An asparagine on one strand of the target, a DUF6795 domain-containing protein from Vibrio, stands out in this site: the starting nanobody lays a CDR1 leucine against it and hydrogen-bonds to it from CDR3. All structures and binding effects described here are inferred by computation, not observed.

Target: MNKEDFYEYTPHISGKIFNHKNPIANQEIVFGINSEKVNKEIICKTDNNGSFSFNSIFVERDKETEVIFSEKRVSLYIITEYEGKRAILWNSTLSGFEVTDFERNNLGSLRCDLDSPITSFSFRNENANSAPIYVYSQCSLFGYFESEAIGE

Starting nanobody: QVQLQESGGGLVQAGGSLRLSCAASGQTSRFLTMGWFRQAPGKEREFVALIQFYDGSTYYADSVQGRFTISRDNAETTVYLQMNSLKPEDTAVYYCAASFNIFARNPDDYDYWGQGTQVTVSS

Modelled complex:
Amino acid sequence: MNKEDFYEYTPHISGKIFNHKNPIANQEIVFGINSEKVNKEIICKTDNNGSFSFNSIFVERDKETEVIFSEKRVSLYIITEYEGKRAILWNSTLSGFEVTDFERNNLGSLRCDLDSPITSFSFRNENANSAPIYVYSQCSLFGYFESEAIGE
Amino acid sequence: QVQLQESGGGLVQAGGSLRLSCAASGQTSRFLTMGWFRQAPGKEREFVALIQFYDGSTYYADSVQGRFTISRDNAETTVYLQMNSLKPEDTAVYYCAASFNIFARNPDDYDYWGQGTQVTVSS
Repeated sequence: MNKEDFYEYTPHISGKIFNHKNPIANQEIVFGINSEKVNKEIICKTDNNGSFSFNSIFVERDKETEVIFSEKRVSLYIITEYEGKRAILWNSTLSGFEVTDFERNNLGSLRCDLDSPITSFSFRNENANSAPIYVYSQCSLFGYFESEAIGE
Repeated sequence: QVQLQESGGGLVQAGGSLRLSCAASGQTSRFLTMGWFRQAPGKEREFVALIQFYDGSTYYADSVQGRFTISRDNAETTVYLQMNSLKPEDTAVYYCAASFNIFARNPDDYDYWGQGTQVTVSS
């Protein structure tokens, strides 16, 4: 793949889901990406260890618009329906030009207890004057400067 | 493709009630938030209410708290806004919006928008 022709919108994604300490096997995991350029959804099932993965998503560059505008909003969601409830493994909104360090570090090693509350994690924006980037997840994340469980 | 269609707008006397509906079609089962915004002539679009799909929790702008109720049909991706004790200042075009993000309060947080329905409250 020629990097000059594509953006990496998402890194390789991998993780495990469990209930307390018990892996959840054969569970459907939905990974979705939604932006002006891309609306894609990919589904996989966890293995016997509760593990799941998704390949990186690459988007062709539009040479005529890239210099002037970037994609303003790329929504990512990784979700599953477990015991009648929607569990949130990852939900974020970011610009579409670069995978950030916190995305690469966390999305490659998600560990998610589906009985945990959804937590809001605050990550520093690369632009120091911009608001924090919020990620919502029932997984254990790292590299944030603040977190708060939402709901109970 | 996702499409949102509002209905239920109209003319009502102050103190009256209206119920708006927003029917969503397309790839709608993955929305995490739906909400209502409104825009009066010459003003910016403002947040009115939202509902979180994962647990049904709701949030309201201060100006409508206690008068408006957002709700959802569990069987379909249809969201309602029950508007009670309407005031002339509630006059606006009301927009339904949907997001793939949890807790989306700003217009920029929403991925899809309806075309709007006019609500006019006469004194």

Numbering is sequential along each chain, with no antibody scheme applied. Mutated residues always belong to the nanobody, and their contact partners to the target. Each mutant is built on and compared with the incumbent, the best design so far.

## Mutant 1

CDR3 takes asparagine in place of Asp111, which forms a salt bridge with target Arg73. Would this hurt the nanobody's grip?

Prediction: No, it would improve it, and the mutant becomes the incumbent. Asn111 hydrogen-bonds to target Asn34 and Ser75, while nanobody Asp109 loses its backbone bond to Arg73. An amide both donates and accepts hydrogen bonds, which may be worth more here than an ion pair with a loop.

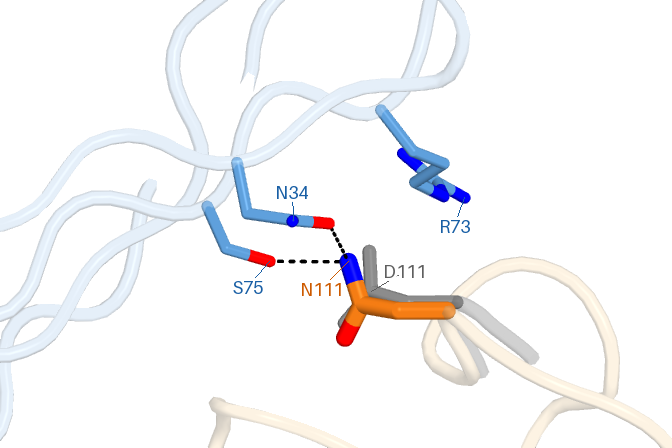
Asparagine in place of Asp111 near Asn34, Arg73 and Ser75, with the old side chain gray, the new one orange and target residues blue. The close-ups each come from a single predicted structure, whose polar contacts are dashed; the text counts only contacts that most of the models share.

## Mutant 2

This mutant has isoleucine in place of Tyr54, which rests on target Ile118 from CDR2, and leucine in place of Ile102, which contacts Tyr136 and bonds to Asn91 through its backbone. Is it going to bind worse?

Prediction: No, better, and both mutations are kept. Ile54 reaches Arg86 and Ile88 as well as Ile118, though nanobody Leu32 leaves Arg86. Leu102 preserves the old contacts. A branched aliphatic residue plausibly suits the isoleucine patch, but neither mutation is tested alone.

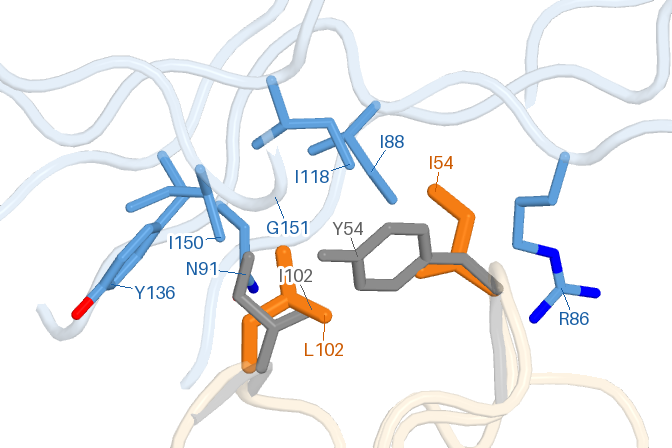
Ile54 and Leu102 with target Arg86, Ile88, Asn91, Ile118 and Tyr136.

## Mutant 3

Here valine stands in place of Ile54, serine in place of Asn101 and aspartate in place of Asn111. Ile54 covers the isoleucine patch, Asn101 bonds to target Ser75, Thr93 and the Ser92 backbone, and Asn111 to Asn34 and Ser75. Is this a stronger binder than the incumbent?

Prediction: No, much weaker. Val54 keeps its partners, but Ser101 misses Ser92, and Asp111 trades its hydrogen bonds for the Arg73 salt bridge. The CDR3 changes are the likelier cause, since one reverses the first gain.

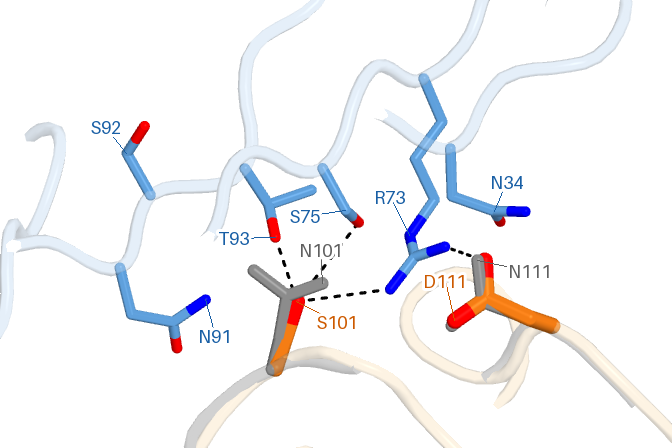
Ser101 and Asp111 with target Asn34, Arg73, Ser75, Ser92 and Thr93.

## Mutant 4

CDR1 takes lysine in place of Arg30, which pairs with target Glu41, lies against Val30 and Tyr77, and sits near the like-charged Arg86. Would that hurt binding?

Prediction: Yes, it would weaken it greatly. Lys30 retains the salt bridge and packing and adds Ile79, while nanobody Ile54 slips off Arg86. These contacts do not explain so large a drop.

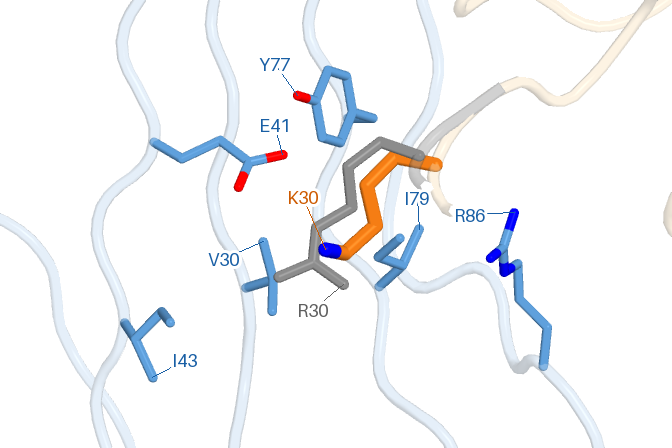
Lysine in place of Arg30, with target Val30, Glu41, Tyr77, Ile79 and Arg86.

## Mutant 5

CDR3 has threonine in place of Phe100 and tyrosine in place of Phe103. The first ring lies on target Asn34 and Tyr77, with its backbone bonded to Asn91, and the second on Tyr136 and Ile150. Is the mutant going to bind worse?

Prediction: Yes, far worse. No reliable binding arrangement emerges. Losing a ring at one packing site and adding a hydroxyl at another could each be costly.

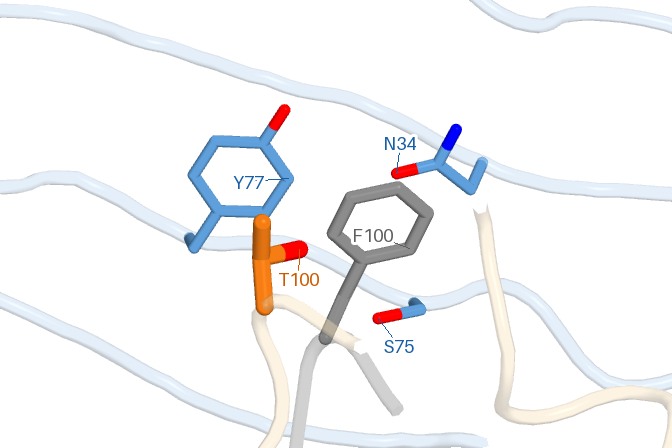
Threonine in place of Phe100, with target Asn34, Ser75 and Tyr77.

## Mutant 6

The sole mutation is valine in place of Ile54, which touches target Arg86, Ile88 and Ile118. Is this a stronger binder?

Prediction: No, about equivalent, so Ile54 stays. Valine reaches the same partners with one carbon fewer. This points to the CDR3 mutations as the trouble in mutant 3.

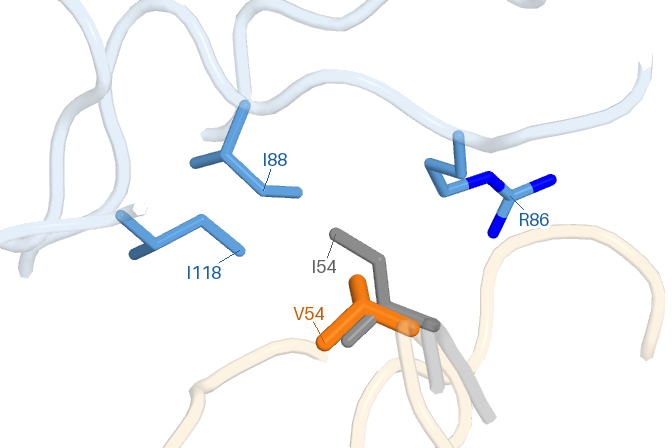
Valine in place of Ile54, with target Arg86, Ile88 and Ile118.

## Mutant 7

Tryptophan goes in place of Ser29 and Phe31, whose backbones bond to target Arg86, and in place of Ile54 on the isoleucine patch. Would this hurt the grip?

Prediction: Yes, it would weaken binding. Trp29 and Trp31 make no lasting contact, Trp54 touches only Arg86, and nanobody Arg30 leaves Tyr77. The indoles may be too bulky to let these loops settle.

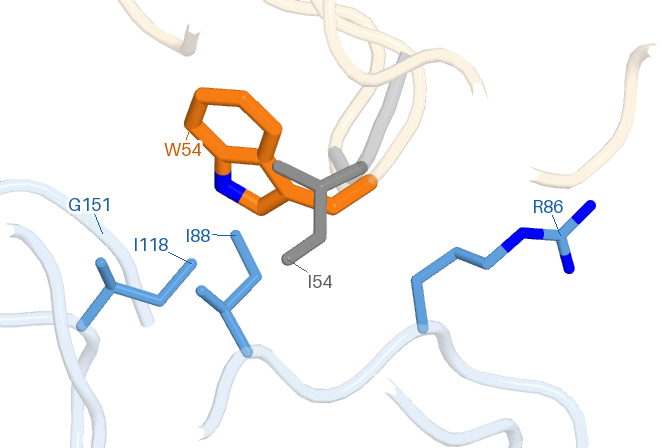
Tryptophan in place of Ile54, with target Arg86, Ile88 and Ile118.

## Mutant 8

This mutant carries lysine in place of Arg30, aspartate in place of Leu102 and phenylalanine in place of Asn111. The old residues engage target Glu41 and Tyr77, Asn91 and Tyr136, and Asn34 and Ser75, respectively. Is it going to bind worse?

Prediction: Yes, far worse, with no dependable placement on the target. Lys30 is already unfavorable alone. A charge against Tyr136 and a ring unable to form the amide's hydrogen bonds probably add to the cost.

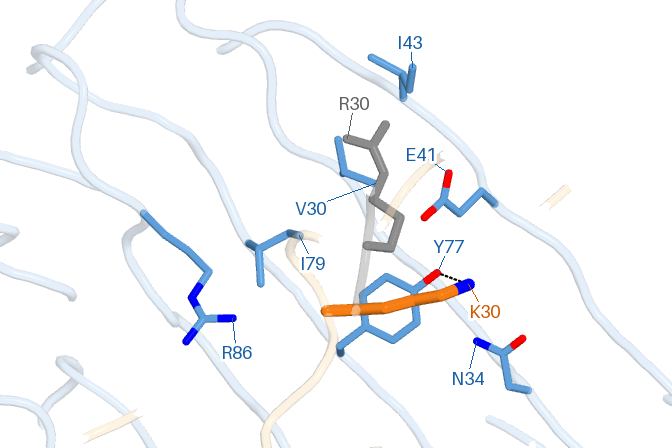
Lysine in place of Arg30, with target Val30, Glu41, Tyr77 and Arg86.

## Mutant 9

The mutations are leucine in place of Phe31, isoleucine in place of Leu32 and leucine in place of Tyr59. Phe31's backbone bonds to target Arg86, Leu32 nestles against Ile88 and Asn91, and Tyr59 has no regular partner. Is this a stronger binder?

Prediction: No, much weaker. The modelled complex is too uncertain to read contacts from. The changes may disturb the shape of CDR1, but none can be singled out.

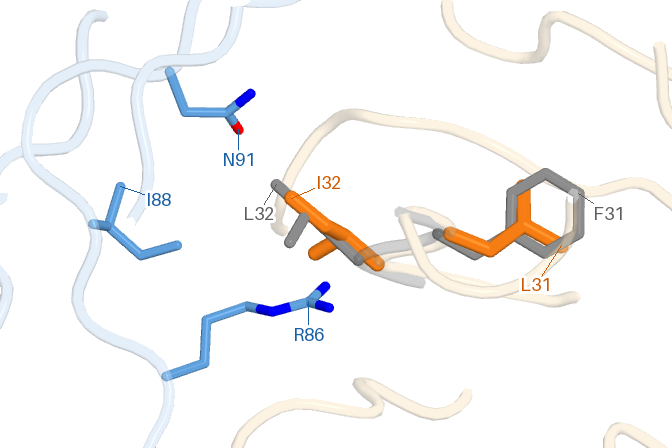
Leu31 and Ile32 with target Arg86, Ile88 and Asn91.

## Mutant 10

Now isoleucine stands in place of Phe31, a backbone partner of target Arg86, and glutamine in place of Asn101, which bonds to Ser75, Ser92 and Thr93. Would the grip suffer?

Prediction: Yes, severely. Ile31 keeps the backbone bond, but Gln101 hydrogen-bonds only to Thr93 and merely leans on Ser75. Nanobody Ile54 loses Arg86 and Ile88, and Leu32 loses Asn91. The longer amide may nudge the loops out of position, though Ile31 could contribute.

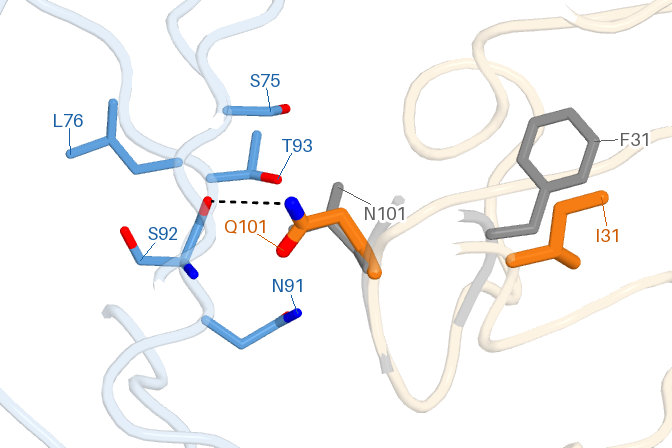
Gln101 and Ile31 with target Ser75, Asn91, Ser92 and Thr93.

## Mutant 11

This mutant has serine in place of Arg30, the salt-bridge partner of target Glu41, and isoleucine in place of Phe103, which lies on Tyr136 and Ile150. Is it going to bind worse?

Prediction: No, better, making it the incumbent. Ser30 hydrogen-bonds to Glu41 and still touches Tyr77, while Ile103 holds Tyr136 alone. Nanobody Tyr112 gains a bond to Asn39, and Asn101 loses Ser92. Serine may help by satisfying Glu41 without putting positive charge near Arg86, although Ile103 could share the credit.

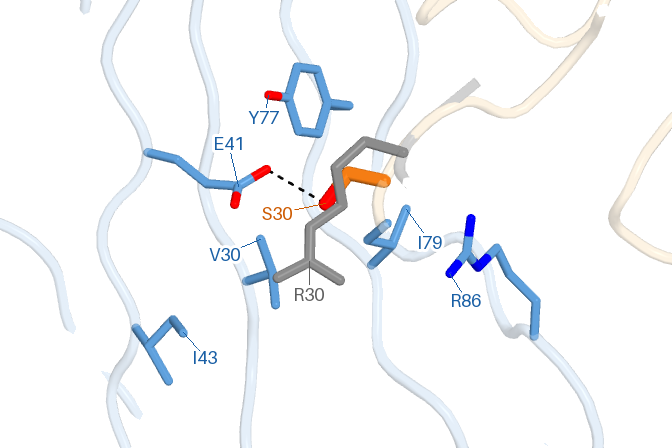
Serine in place of Arg30, with target Glu41, Tyr77 and Arg86.

## Mutant 12

The mutations are serine in place of Thr33, glutamate in place of Asp109 and glutamine in place of Tyr110. Asp109 just grazes target Arg73, and the others have no consistent contact. Is this a stronger binder?

Prediction: Yes, stronger, and all three carry forward. Glu109 brushes Arg73 and Thr93, Gln110 brushes Arg73, and Ser33 remains without a partner. Nanobody Ile103 gains Ile150, while Leu102 loses Ile118 and Tyr112 its bond to Asn34. The contacts offer no clear explanation.

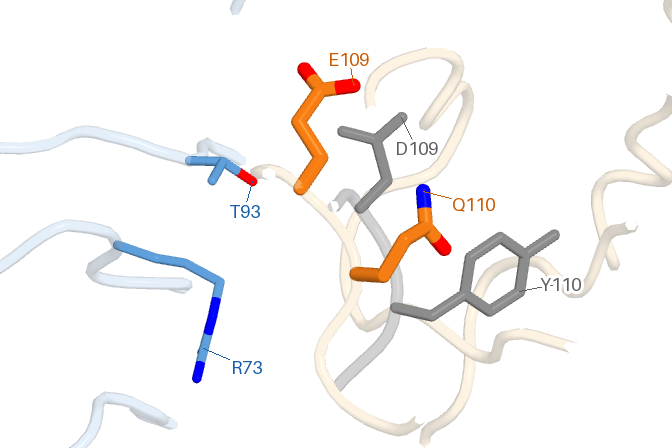
Glu109 and Gln110 with target Arg73 and Thr93.

## Mutant 13

Aspartate goes in place of Ser30, which contacts target Glu41 and Tyr77, and tyrosine in place of Ile103, which contacts Tyr136 and Ile150. Would this hurt binding?

Prediction: Yes, greatly. The nanobody shifts on the target. Tyr103 keeps its packing and adds a backbone bond to Asn91, but Asp30 makes only a backbone bond to Asn34, and CDR1 loses contacts with Arg86 and Ile88. Repulsion between Asp30 and Glu41 is a plausible cause.

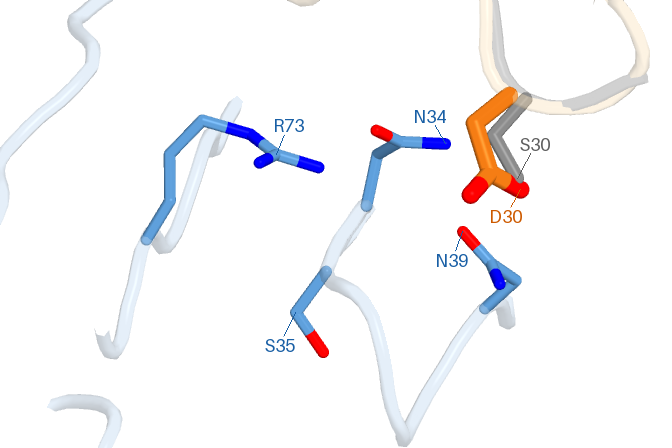
Aspartate in place of Ser30 near target Asn34, Ser35 and Asn39, with the old binder laid onto the new pose.

## Mutant 14

CDR3 takes aspartate in place of Asn101, which bonds to target Thr93, and asparagine in place of Asp108, which skims Arg73. Is the mutant going to bind worse?

Prediction: Yes, worse. Both new residues keep those contacts, but nanobody Leu32 leaves Ile88. A carboxylate among neutral polar groups may not repay the cost of shedding water.

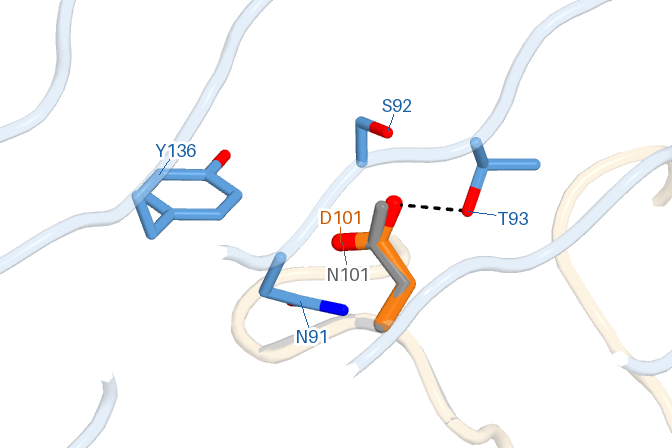
Aspartate in place of Asn101, with target Asn91, Ser92 and Thr93.

## Mutant 15

This mutant has tyrosine in place of Asp55, isoleucine in place of Phe100 and threonine in place of Asn101. Asp55 grazes target Gly151, Phe100 contacts Asn34, Tyr77 and Asn91, and Asn101 bonds to Thr93. Is it a stronger binder?

Prediction: No, weaker. Tyr55 bonds to the Ile118 backbone and spreads over Ile150, Gly151 and Glu152. Thr101 keeps Thr93, and Ile100 trades Asn34 for Ser75. CDR1, however, loses contacts with Glu41, Arg86 and Ile88, which apparently outweighs the gains.

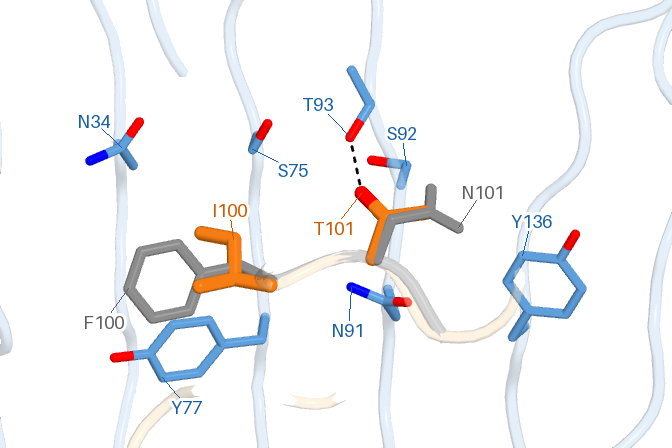
Ile100 and Thr101 with target Asn34, Ser75, Tyr77 and Thr93.

## Mutant 16

Arginine returns in place of Ser30, now contacting target Glu41 and Tyr77, and aspartate in place of Asn111, bonded to Asn34 and Ser75. Would this hurt the grip?

Prediction: Yes, it would weaken binding. Salt bridges to Glu41 and Arg73 re-form, but Arg30 again approaches Arg86, whose bond to the nanobody's Phe31 backbone disappears. Asp111 keeps Ser75 but loses Asn34. The ion pairs seem not to cover these costs.

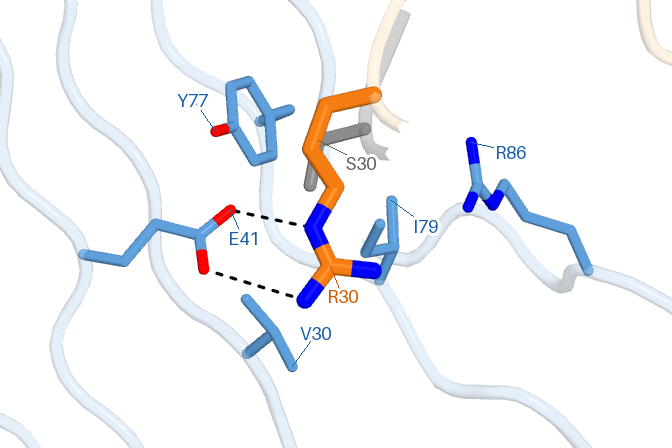
Arginine in place of Ser30, with target Val30, Glu41, Tyr77 and Arg86.

## Mutant 17

CDR3 carries valine in place of Phe100, phenylalanine in place of Leu102 and aspartate in place of Asn111. Phe100 lies on target Asn34 and Tyr77, Leu102 on Ile88 and Tyr136, and Asn111 bonds to Asn34 and Ser75. Is this going to bind worse?

Prediction: Yes, far worse. Phe102 extends to Ile118 and Ile150, but nanobody Ile103 loses Ile150 and Ser30 loses Glu41. Val100 no longer reaches Asn34, and Asp111 swaps its hydrogen bonds for Arg73. A poorer fit around Asn34 may be partly responsible.

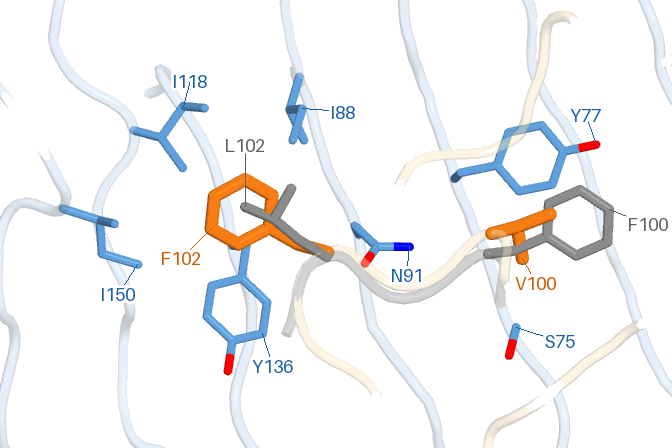
Phe102 and Val100 with target Tyr77, Ile88, Asn91, Ile118, Tyr136 and Ile150.

## Mutant 18

The only mutation is aspartate in place of Asn101, the partner of target Thr93. Is this a stronger binder?

Prediction: No, much weaker. The Thr93 bond survives, and nanobody Leu102 and Tyr112 gain contacts, but Leu32 leaves Ile88 and Ile103 leaves Tyr136 and Ile150. The charge seems to unsettle nearby packing. Why the drop is milder in mutant 14, with Asn108, is unclear.

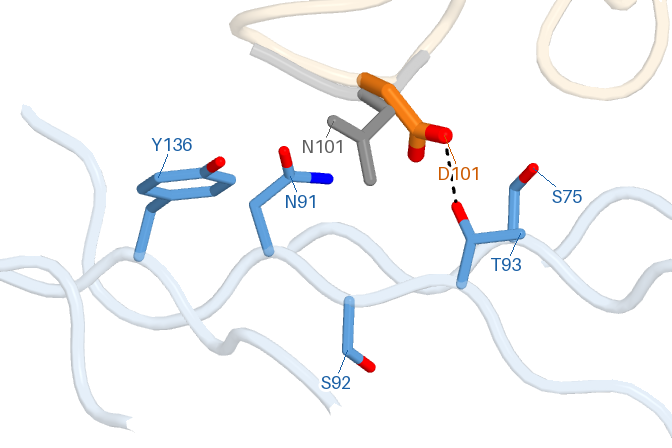
Aspartate in place of Asn101, with target Ser75, Asn91, Thr93 and Tyr136.

## What the target wants

The best design is mutant 12, predicted to bind far better than the start, with a confidently modelled interface. It carries Ser30, Ser33, Ile54, Leu102, Ile103, Glu109, Gln110 and Asn111.

Final nanobody: QVQLQESGGGLVQAGGSLRLSCAASGQTSSFLSMGWFRQAPGKEREFVALIQFIDGSTYYADSVQGRFTISRDNAETTVYLQMNSLKPEDTAVYYCAASFNLIARNPDEQNYWGQGTQVTVSS

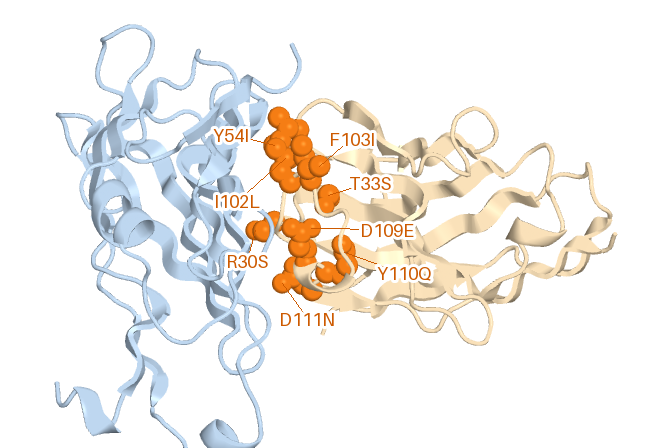
The final complex, with the target pale blue, the nanobody pale orange and side chains that differ from the start as orange spheres.

In CDR3, the predictions favor neutral asparagines: one at 101 facing target Thr93, and one at 111 facing Asn34 and Ser75. They favor phenylalanine at 100 over Asn34 and Tyr77, and aliphatic residues at 102 and 103 against Ile88, Tyr136 and Ile150, with the backbones of 100 and 102 bonded to Asn91.

In CDR1 they favor a small hydrogen-bond donor at 30 for target Glu41, leucine at 32 against Ile88 and Asn91, and intact backbone bonds from 29 and 31 to Arg86. At CDR2 position 54, isoleucine or valine suits the patch around Ile88 and Ile118.

The clearest things to avoid, each predicted to be unfavorable on its own, are lysine at 30 and aspartate at 101 or 111. Evidence from combined mutations also argues against aspartate at 30, tryptophan at 29, 31 or 54, and replacing Phe31 or Phe100 with smaller residues.